Nanobody edits against a putative Clostridium transcriptional regulator

The target was a putative transcriptional regulator from an unclassified Clostridium, possibly just one domain of the protein. Its site was largely helical, mixing aromatic and aliphatic side chains with charges of both signs. The binder was a 124-residue nanobody (VHH), numbered sequentially here rather than by an antibody scheme. Nothing was measured: all structures and changes in binding came from computation.

Target sequence: MILREEFTCPLELAHDMIKGKWKPIILWRLRLGRTSLAKLEKDIKGITQKMLIQHINELMEYGLVDKVKYEGYPLKVEYFLTPEKGTKMIECLEILQEIGMSYMVEKGQKESIREMWFKL

Starting design: QVQLVESVGGLVQPGDSLRLSCAASGPTLGFDVMAWFRQVPGKEREFVSHINHRGFTIYADSVEGRFTISRDSAKRTVYLQMNTLAPEDTAAYYCAAGAQDFPSDLSDIDPVSWGQGTLVTVSS

Predicted structure:
Amino acid sequence: MILREEFTCPLELAHDMIKGKWKPIILWRLRLGRTSLAKLEKDIKGITQKMLIQHINELMEYGLVDKVKYEGYPLKVEYFLTPEKGTKMIECLEILQEIGMSYMVEKGQKESIREMWFKL
Amino acid sequence: QVQLVESVGGLVQPGDSLRLSCAASGPTLGFDVMAWFRQVPGKEREFVSHINHRGFTIYADSVEGRFTISRDSAKRTVYLQMNTLAPEDTAAYYCAAGAQDFPSDLSDIDPVSWGQGTLVTVSS
Repeated sequence: MILREEFTCPLELAHDMIKGKWKPIILWRLRLGRTSLAKLEKDIKGITQKMLIQHINELMEYGLVDKVKYEGYPLKVEYFLTPEKGTKMIECLEILQEIGMSYMVEKGQKESIREMWFKL
Repeated sequence: QVQLVESVGGLVQPGDSLRLSCAASGPTLGFDVMAWFRQVPGKEREFVSHINHRGFTIYADSVEGRFTISRDSAKRTVYLQMNTLAPEDTAAYYCAAGAQDFPSDLSDIDPVSWGQGTLVTVSS
């Protein structure tokens, strides 16, 4: 039996699309360009191939991620952000990151931001 | 890899302005931020400013209000407008590109690319 939400605000749907540990991480990794399942598994520490496939399939169902198959041998499949919804979702995550950076600046933590982006 | 080339710096007088540029080539999606650092000979590089591709900026306290970082995404170029220059602003200025993983403890991908540096001298 499927429980329905009491509210119908579209923001709840968008939030649910990225809810959980792995979906935002997968989306964020894909901002760097299309890539293979094997590379995503290697790059995302702690995710199993089973969990990665499950979350990618859900993200594809939501229309945030798509895949391309390259003809030839060996078979090559790459995943990428969809041009509209996928790209918009990365913009949302970037805005959230900016809110986080503003919070860190207010707490006197500019050095932590610099260290995260630039290793001296 | 992303390659970064800074404009030619210069010799200026106290109170003058100077604009630096840094052009990026290579993978378009290889970084999240561009930044300026500077270095006085014999000292460590110090942070000056950074900007993300949305235009969000952070400045070092020593330059805030005097320097402005900006970008032109069509030209893949970041700028540093330096106003009210003083002798203490004399340094080699370096452009840099960086990426932030999410969460950072799950990744080996924190690429940093540096430009060659350009000298800015403010005479005393």

A script chose the edits, always to binder residues. Each candidate was built on the running best, initially the starting design, and compared with it.

Candidate 1. Gln100 to Met and Asp101 to Pro, both in CDR3, left predicted affinity about level and were not kept. Met100 still lay against target Met116 and Trp117 and reached Gln97, but the pose shifted and the backbone hydrogen bonds to target Trp28 and Arg31 disappeared. Proline, being uncharged, could not continue Asp101's salt bridge with target Arg29. New packing by binder Leu106 and Ile109 may have offset these losses.

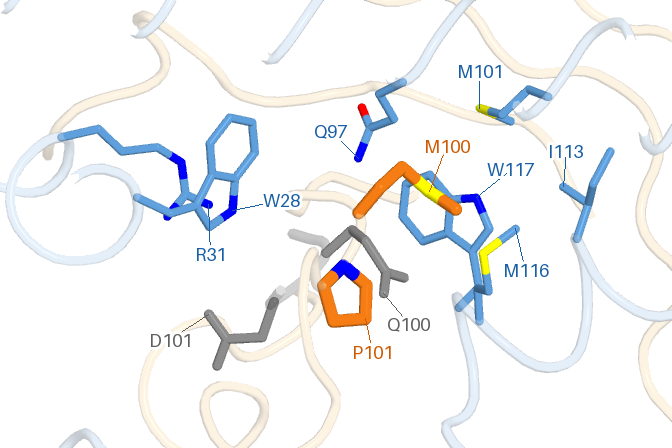
Gln100 to Met and Asp101 to Pro near target Trp28, Arg31, Met116 and Trp117, with old side chains gray, new ones orange and target residues blue. Dashes in these pictures mark polar contacts in a single prediction; the discussion ignores those that don't recur across predictions.

Candidate 2. With Val33 to Leu in CDR1 and Arg54 to His in CDR2, predicted affinity fell. Leucine covered target Trp117 and Phe118 as valine had. Arg54 had rested on target Glu94 and Ile95 and formed a salt bridge with Glu98; the shorter, mostly neutral histidine touched both glutamates but lost Ile95 and the bridge. That seemed the likelier cost.

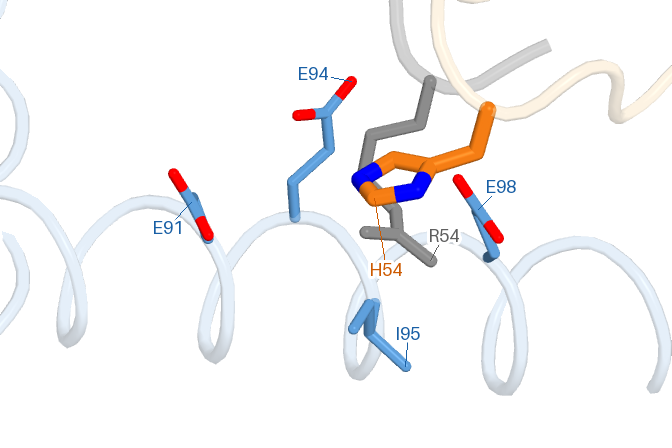
Arg54 to His beside target Glu94, Ile95 and Glu98.

Candidate 3. Asp32 to Tyr and Val33 to Pro, neighbours in CDR1, lowered predicted affinity. Tyr32 met target Leu32 but gave up aspartate's salt bridge with target Arg31 and its contact with Trp117. Pro33 held target Trp117 while losing Phe118. The pose also moved, costing framework contacts with target Arg114 and Leu120, so the damage could not be traced to one edit.

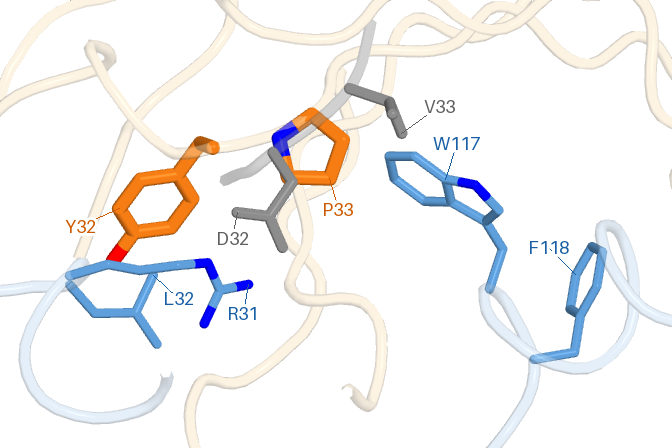
Asp32 to Tyr and Val33 to Pro with target Arg31, Leu32, Trp117 and Phe118.

Candidate 4. Asn52 to Arg in CDR2 and Phe102 to Ser in CDR3 brought a fall in predicted affinity. In a shifted pose, Arg52 hydrogen-bonded to target Gln97, whereas asparagine had bonded to Glu98. Phe102 had covered a hydrophobic patch formed by target Pro24, Ile25 and Trp28. Small, polar serine only grazed Trp28 and Arg31, and uncovering that patch plausibly contributed.

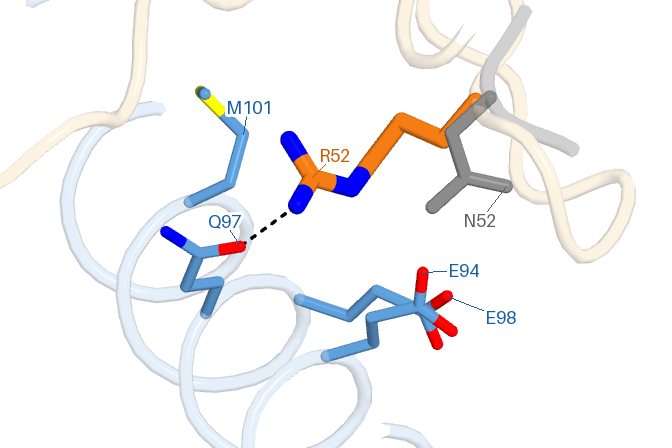
Asn52 to Arg among target Glu94, Gln97, Glu98 and Met101.

Candidate 5. After Ala97 to Gly and Asp101 to Asn in CDR3, predicted affinity held steady, and the running best stayed. Both alanine and glycine merely brushed target Phe118. Neutral Asn101 lost the salt bridge with target Arg29, while binder Gln100 and Phe102 gained hydrogen bonds. Together with candidate 1, this suggested that the bridge was dispensable or easily compensated.

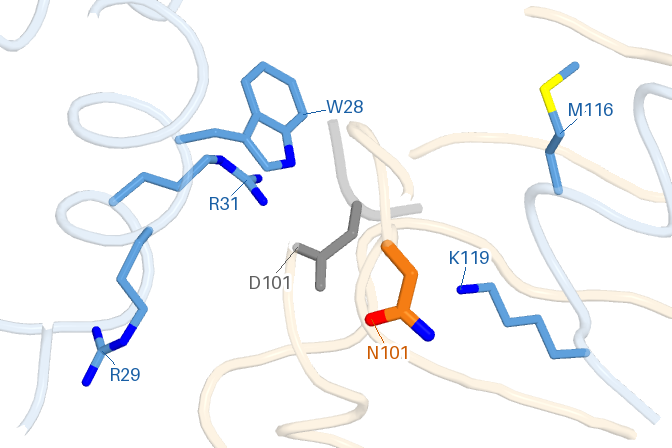
Asp101 to Asn with target Arg29, Met116 and Lys119.

Candidate 6. Arg54 to His, this time with Asp101 to Ser, reduced predicted affinity. His54 hydrogen-bonded to target Glu98 but again lacked arginine's salt bridge and contact with Ile95. Ser101 lost the bridge to target Arg29. Since that loss had been tolerated twice, and both His54 candidates had fared worse, the evidence pointed toward arginine suiting this acidic stretch.

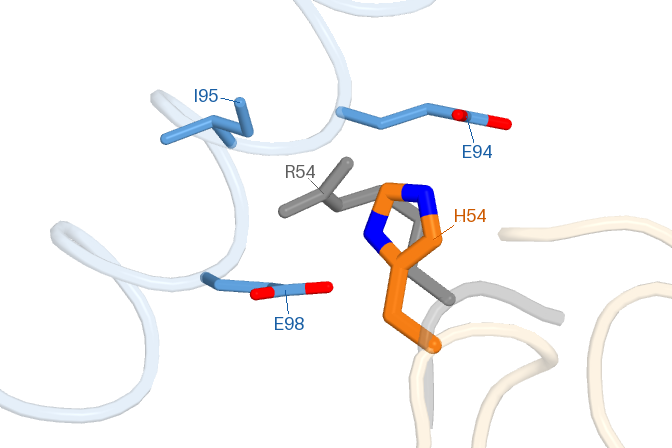
Arg54 to His alongside target Glu94, Ile95 and Glu98.

Candidate 7. The pairing of Val33 to Phe with Phe102 to Ile sent predicted affinity down. The bulkier Phe33 touched target Phe118 but no longer Trp117. Ile102 kept target Trp28 and lost Pro24 and Ile25, perhaps because a branched side chain spans less than a flat ring. Both edits preserved hydrophobic character, yet each reached fewer target residues.

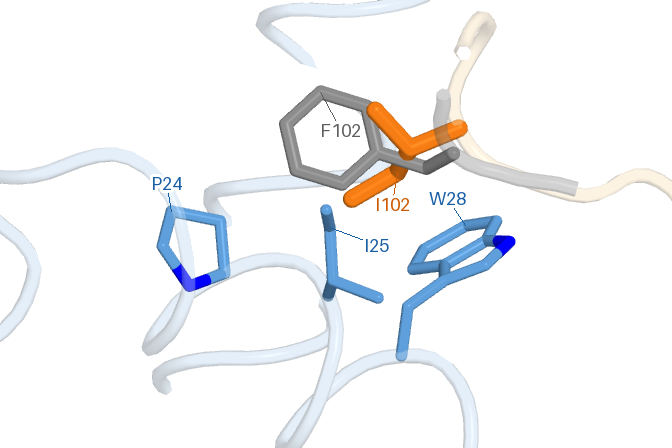
Phe102 to Ile at target Pro24, Ile25 and Trp28.

Candidate 8. Val33 to Arg and Phe102 to Leu made little difference to predicted affinity and were not adopted. The pose shifted, and Arg33 kept target Trp117, lost Phe118 and sat near the like charge of target Arg31. Leu102 left the hydrophobic patch and only skimmed target Lys39. Binder His50 gained target Trp117, but the contacts did not explain why so many losses were tolerated.

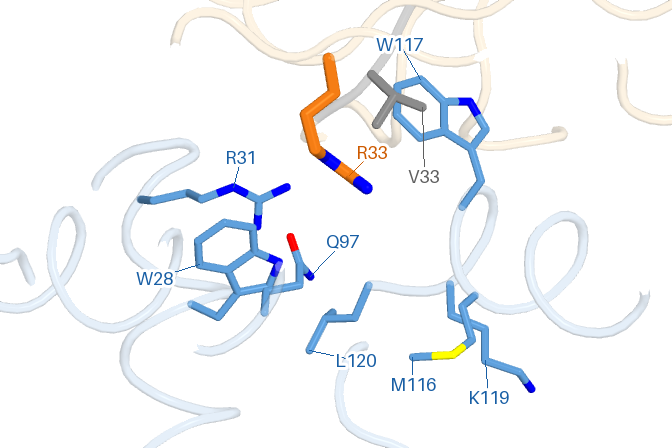
Val33 to Arg near target Arg31 and Trp117.

Candidate 9. With His53 to Arg in CDR2 and Gln100 to Arg in CDR3, predicted affinity was essentially unchanged, as was the running best. Arg53 turned a hydrogen bond with target Glu94 into a salt bridge. Arg100 still packed against target Met116 and Trp117 but, in an altered pose, lacked the backbone bonds to Trp28 and Arg31. Gain and loss may have cancelled.

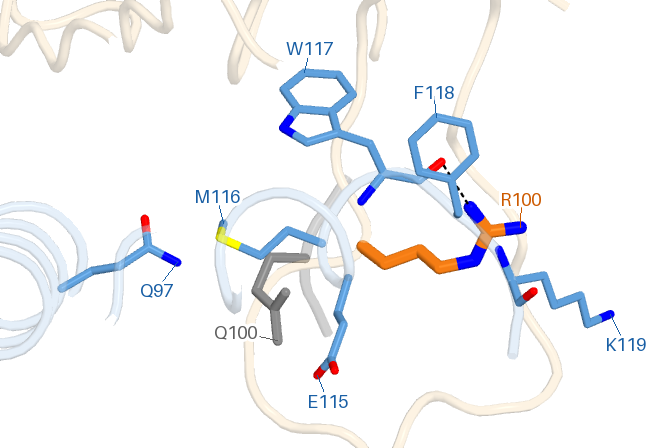
Gln100 to Arg by target Met116 and Trp117.

Candidate 10. His50 to Asn and Ile58 to Thr, both in CDR2, caused predicted affinity to drop. Asn50 reached target Trp117, where histidine had made only glancing contact with Met101 and Ile113. Ile58 had nestled among target Met101, Val105, Lys110 and Ile113, but the smaller, more polar threonine scarcely reached Val105. Vacating this largely nonpolar surface probably mattered, though binder Asn52 also lost its hydrogen bond to target Glu98.

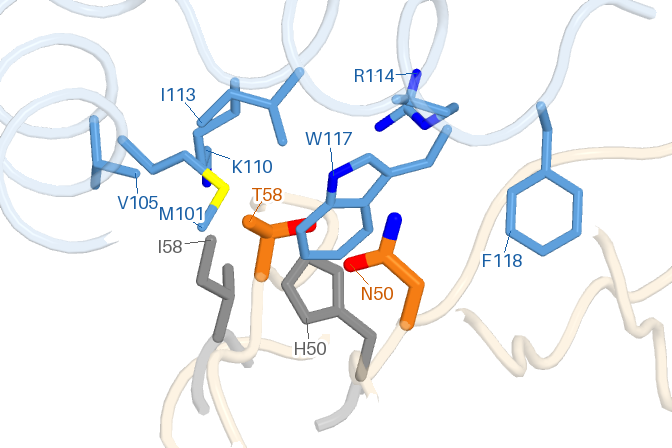
Ile58 to Thr and His50 to Asn with target Met101, Val105, Lys110, Ile113 and Trp117.

Candidate 11. Val33 to Pro, now with Ile109 to Ser in CDR3, kept predicted affinity about where it was, and neither edit was retained. Pro33 again held target Trp117 without Phe118. Ser109 gave up isoleucine's packing against target Arg29 and Asp43. New contacts from binder Phe31 to target Arg31 and Ile90 may have compensated.

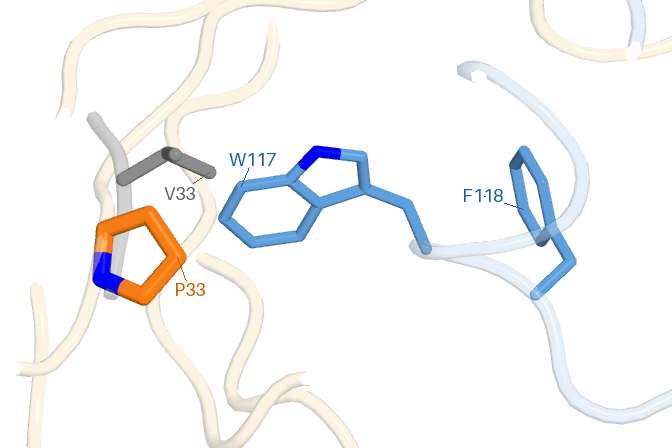
Val33 to Pro against target Trp117 and Phe118.

Candidate 12. Gly98 to Ala and Gln100 to Met in CDR3 raised predicted affinity, making this the running best. Glycine had hardly reached the target's aromatic pair, whereas alanine's methyl group settled against target Phe118, as did binder His50. Met100 packed against target Met116 and Trp117 and, unlike in candidate 1, preserved the backbone bonds to Trp28 and Arg31. Added nonpolar contact may have outweighed binder His53 losing target Glu94, though neither edit was tested alone.

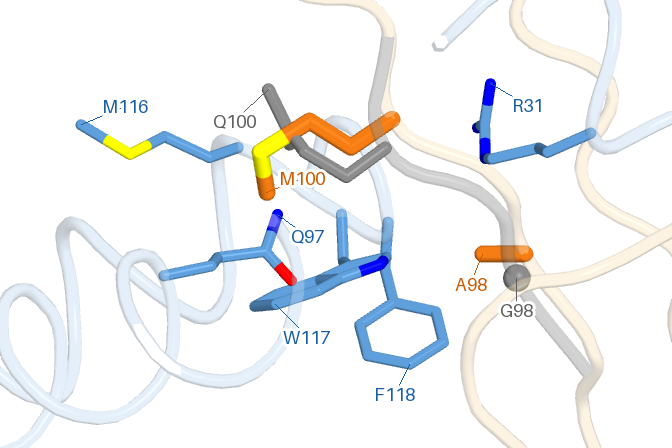
Gln100 to Met and Gly98 to Ala with target Arg31, Met116, Trp117 and Phe118.

Candidate 13. When Val33 to Pro and the CDR3 edit Ser107 to Glu were added, predicted affinity fell sharply. Pro33 once more lost target Phe118. Ser107 had been marginal near target Arg29, Asp43 and Lys45, and Glu107 was equally marginal near Lys39. The pose moved, pulling binder Ala35 off target Phe118 and binder Phe37 off target Arg114 and Leu120. Similar losses had been tolerated in candidate 11, so they did not explain the size of the fall.

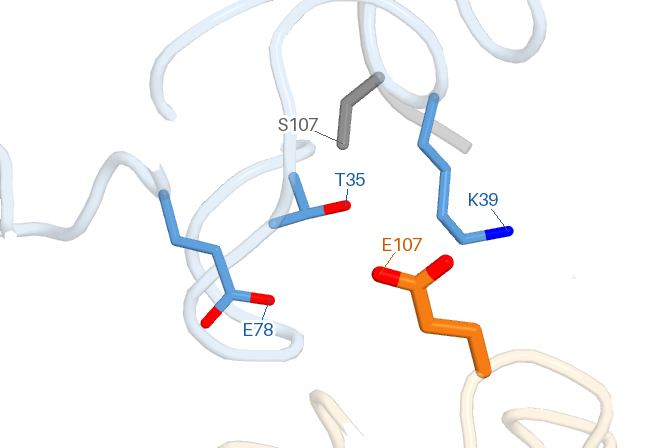
Ser107 to Glu near target Thr35, Lys39 and Glu78, with the old binder laid onto the new pose.

Candidate 14. With Ala99 to Ile and Pro103 to Gly in CDR3, predicted affinity rose, and both joined the running best. Alanine had barely met target Arg31 and Trp117, while the longer isoleucine made hydrophobic contact with target Leu32. Gly103 traded proline's packing on target Ile25 for a backbone-to-backbone hydrogen bond with Lys45, a partner that binder Leu106 lost. Binder Phe102 took up target Ile25, and binder Asp105 bonded to the backbone of target Asp43. Glycine's flexibility may have let the loop resettle, but the two edits' shares were unresolved.

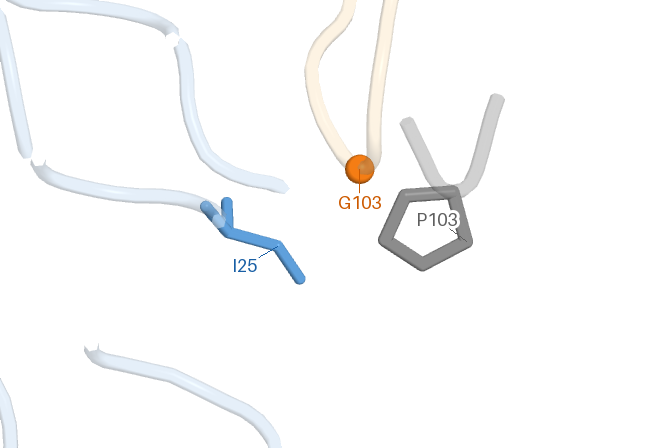
Pro103 to Gly next to target Ile25.

Candidate 15. Asp32 to Gln and Phe102 to His led to lower predicted affinity. Gln32 had no lasting target contact: it escaped aspartate's closeness to the like charge of target Glu94 but forfeited the Arg31 salt bridge and Trp117 packing. His102 still touched target Pro24, Ile25 and Trp28, though its more polar ring may have suited them less well. Either edit could have contributed.

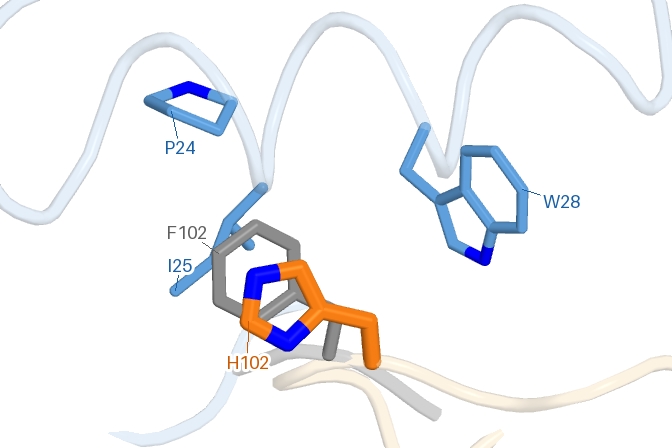
Phe102 to His on target Pro24, Ile25 and Trp28.

The overall best was candidate 14, carrying Gly98 to Ala, Ala99 to Ile, Gln100 to Met and Pro103 to Gly. Its predicted affinity was far above that of the starting design, and its interface was modelled with confidence.

Final design: QVQLVESVGGLVQPGDSLRLSCAASGPTLGFDVMAWFRQVPGKEREFVSHINHRGFTIYADSVEGRFTISRDSAKRTVYLQMNTLAPEDTAAYYCAAAIMDFGSDLSDIDPVSWGQGTLVTVSS

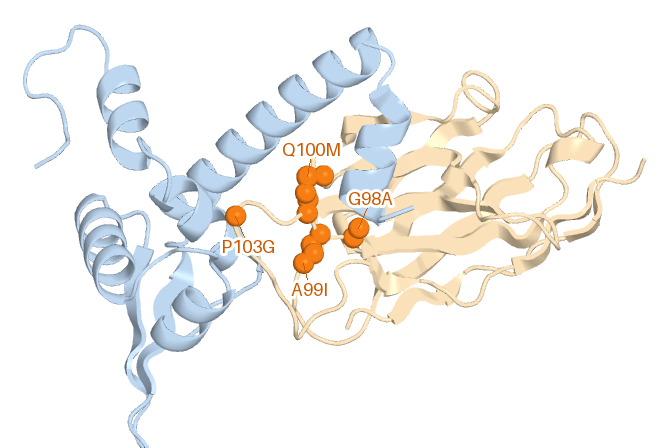
The whole final complex, with the target pale blue, the binder pale orange and side chains that differ from the start as orange spheres.

The predictions favored nonpolar cover for target Met116, Trp117 and Phe118, supplied by compact binder Val33, Ala35 and Ala98, flexible Met100 and framework Phe37. They also favored aliphatic side chains at binder position 99, against target Leu32, and position 58, among target Met101, Val105 and Ile113. Binder Phe102 appeared to suit target Pro24, Ile25 and Trp28, although one leucine candidate held level. Backbone hydrogen bonds from binder positions 100, 103 and 105, with glycine at 103, accompanied this packing.

Among charges, the predictions favored keeping binder Arg54 opposite target Glu98 and binder Asp32 opposite target Arg31, while binder Asp101 looked replaceable. They argued against small polar side chains at binder positions 58 and 102, and no replacement for Val33 came with a gain. Because every candidate carried two edits, these preferences for single positions remained inferences.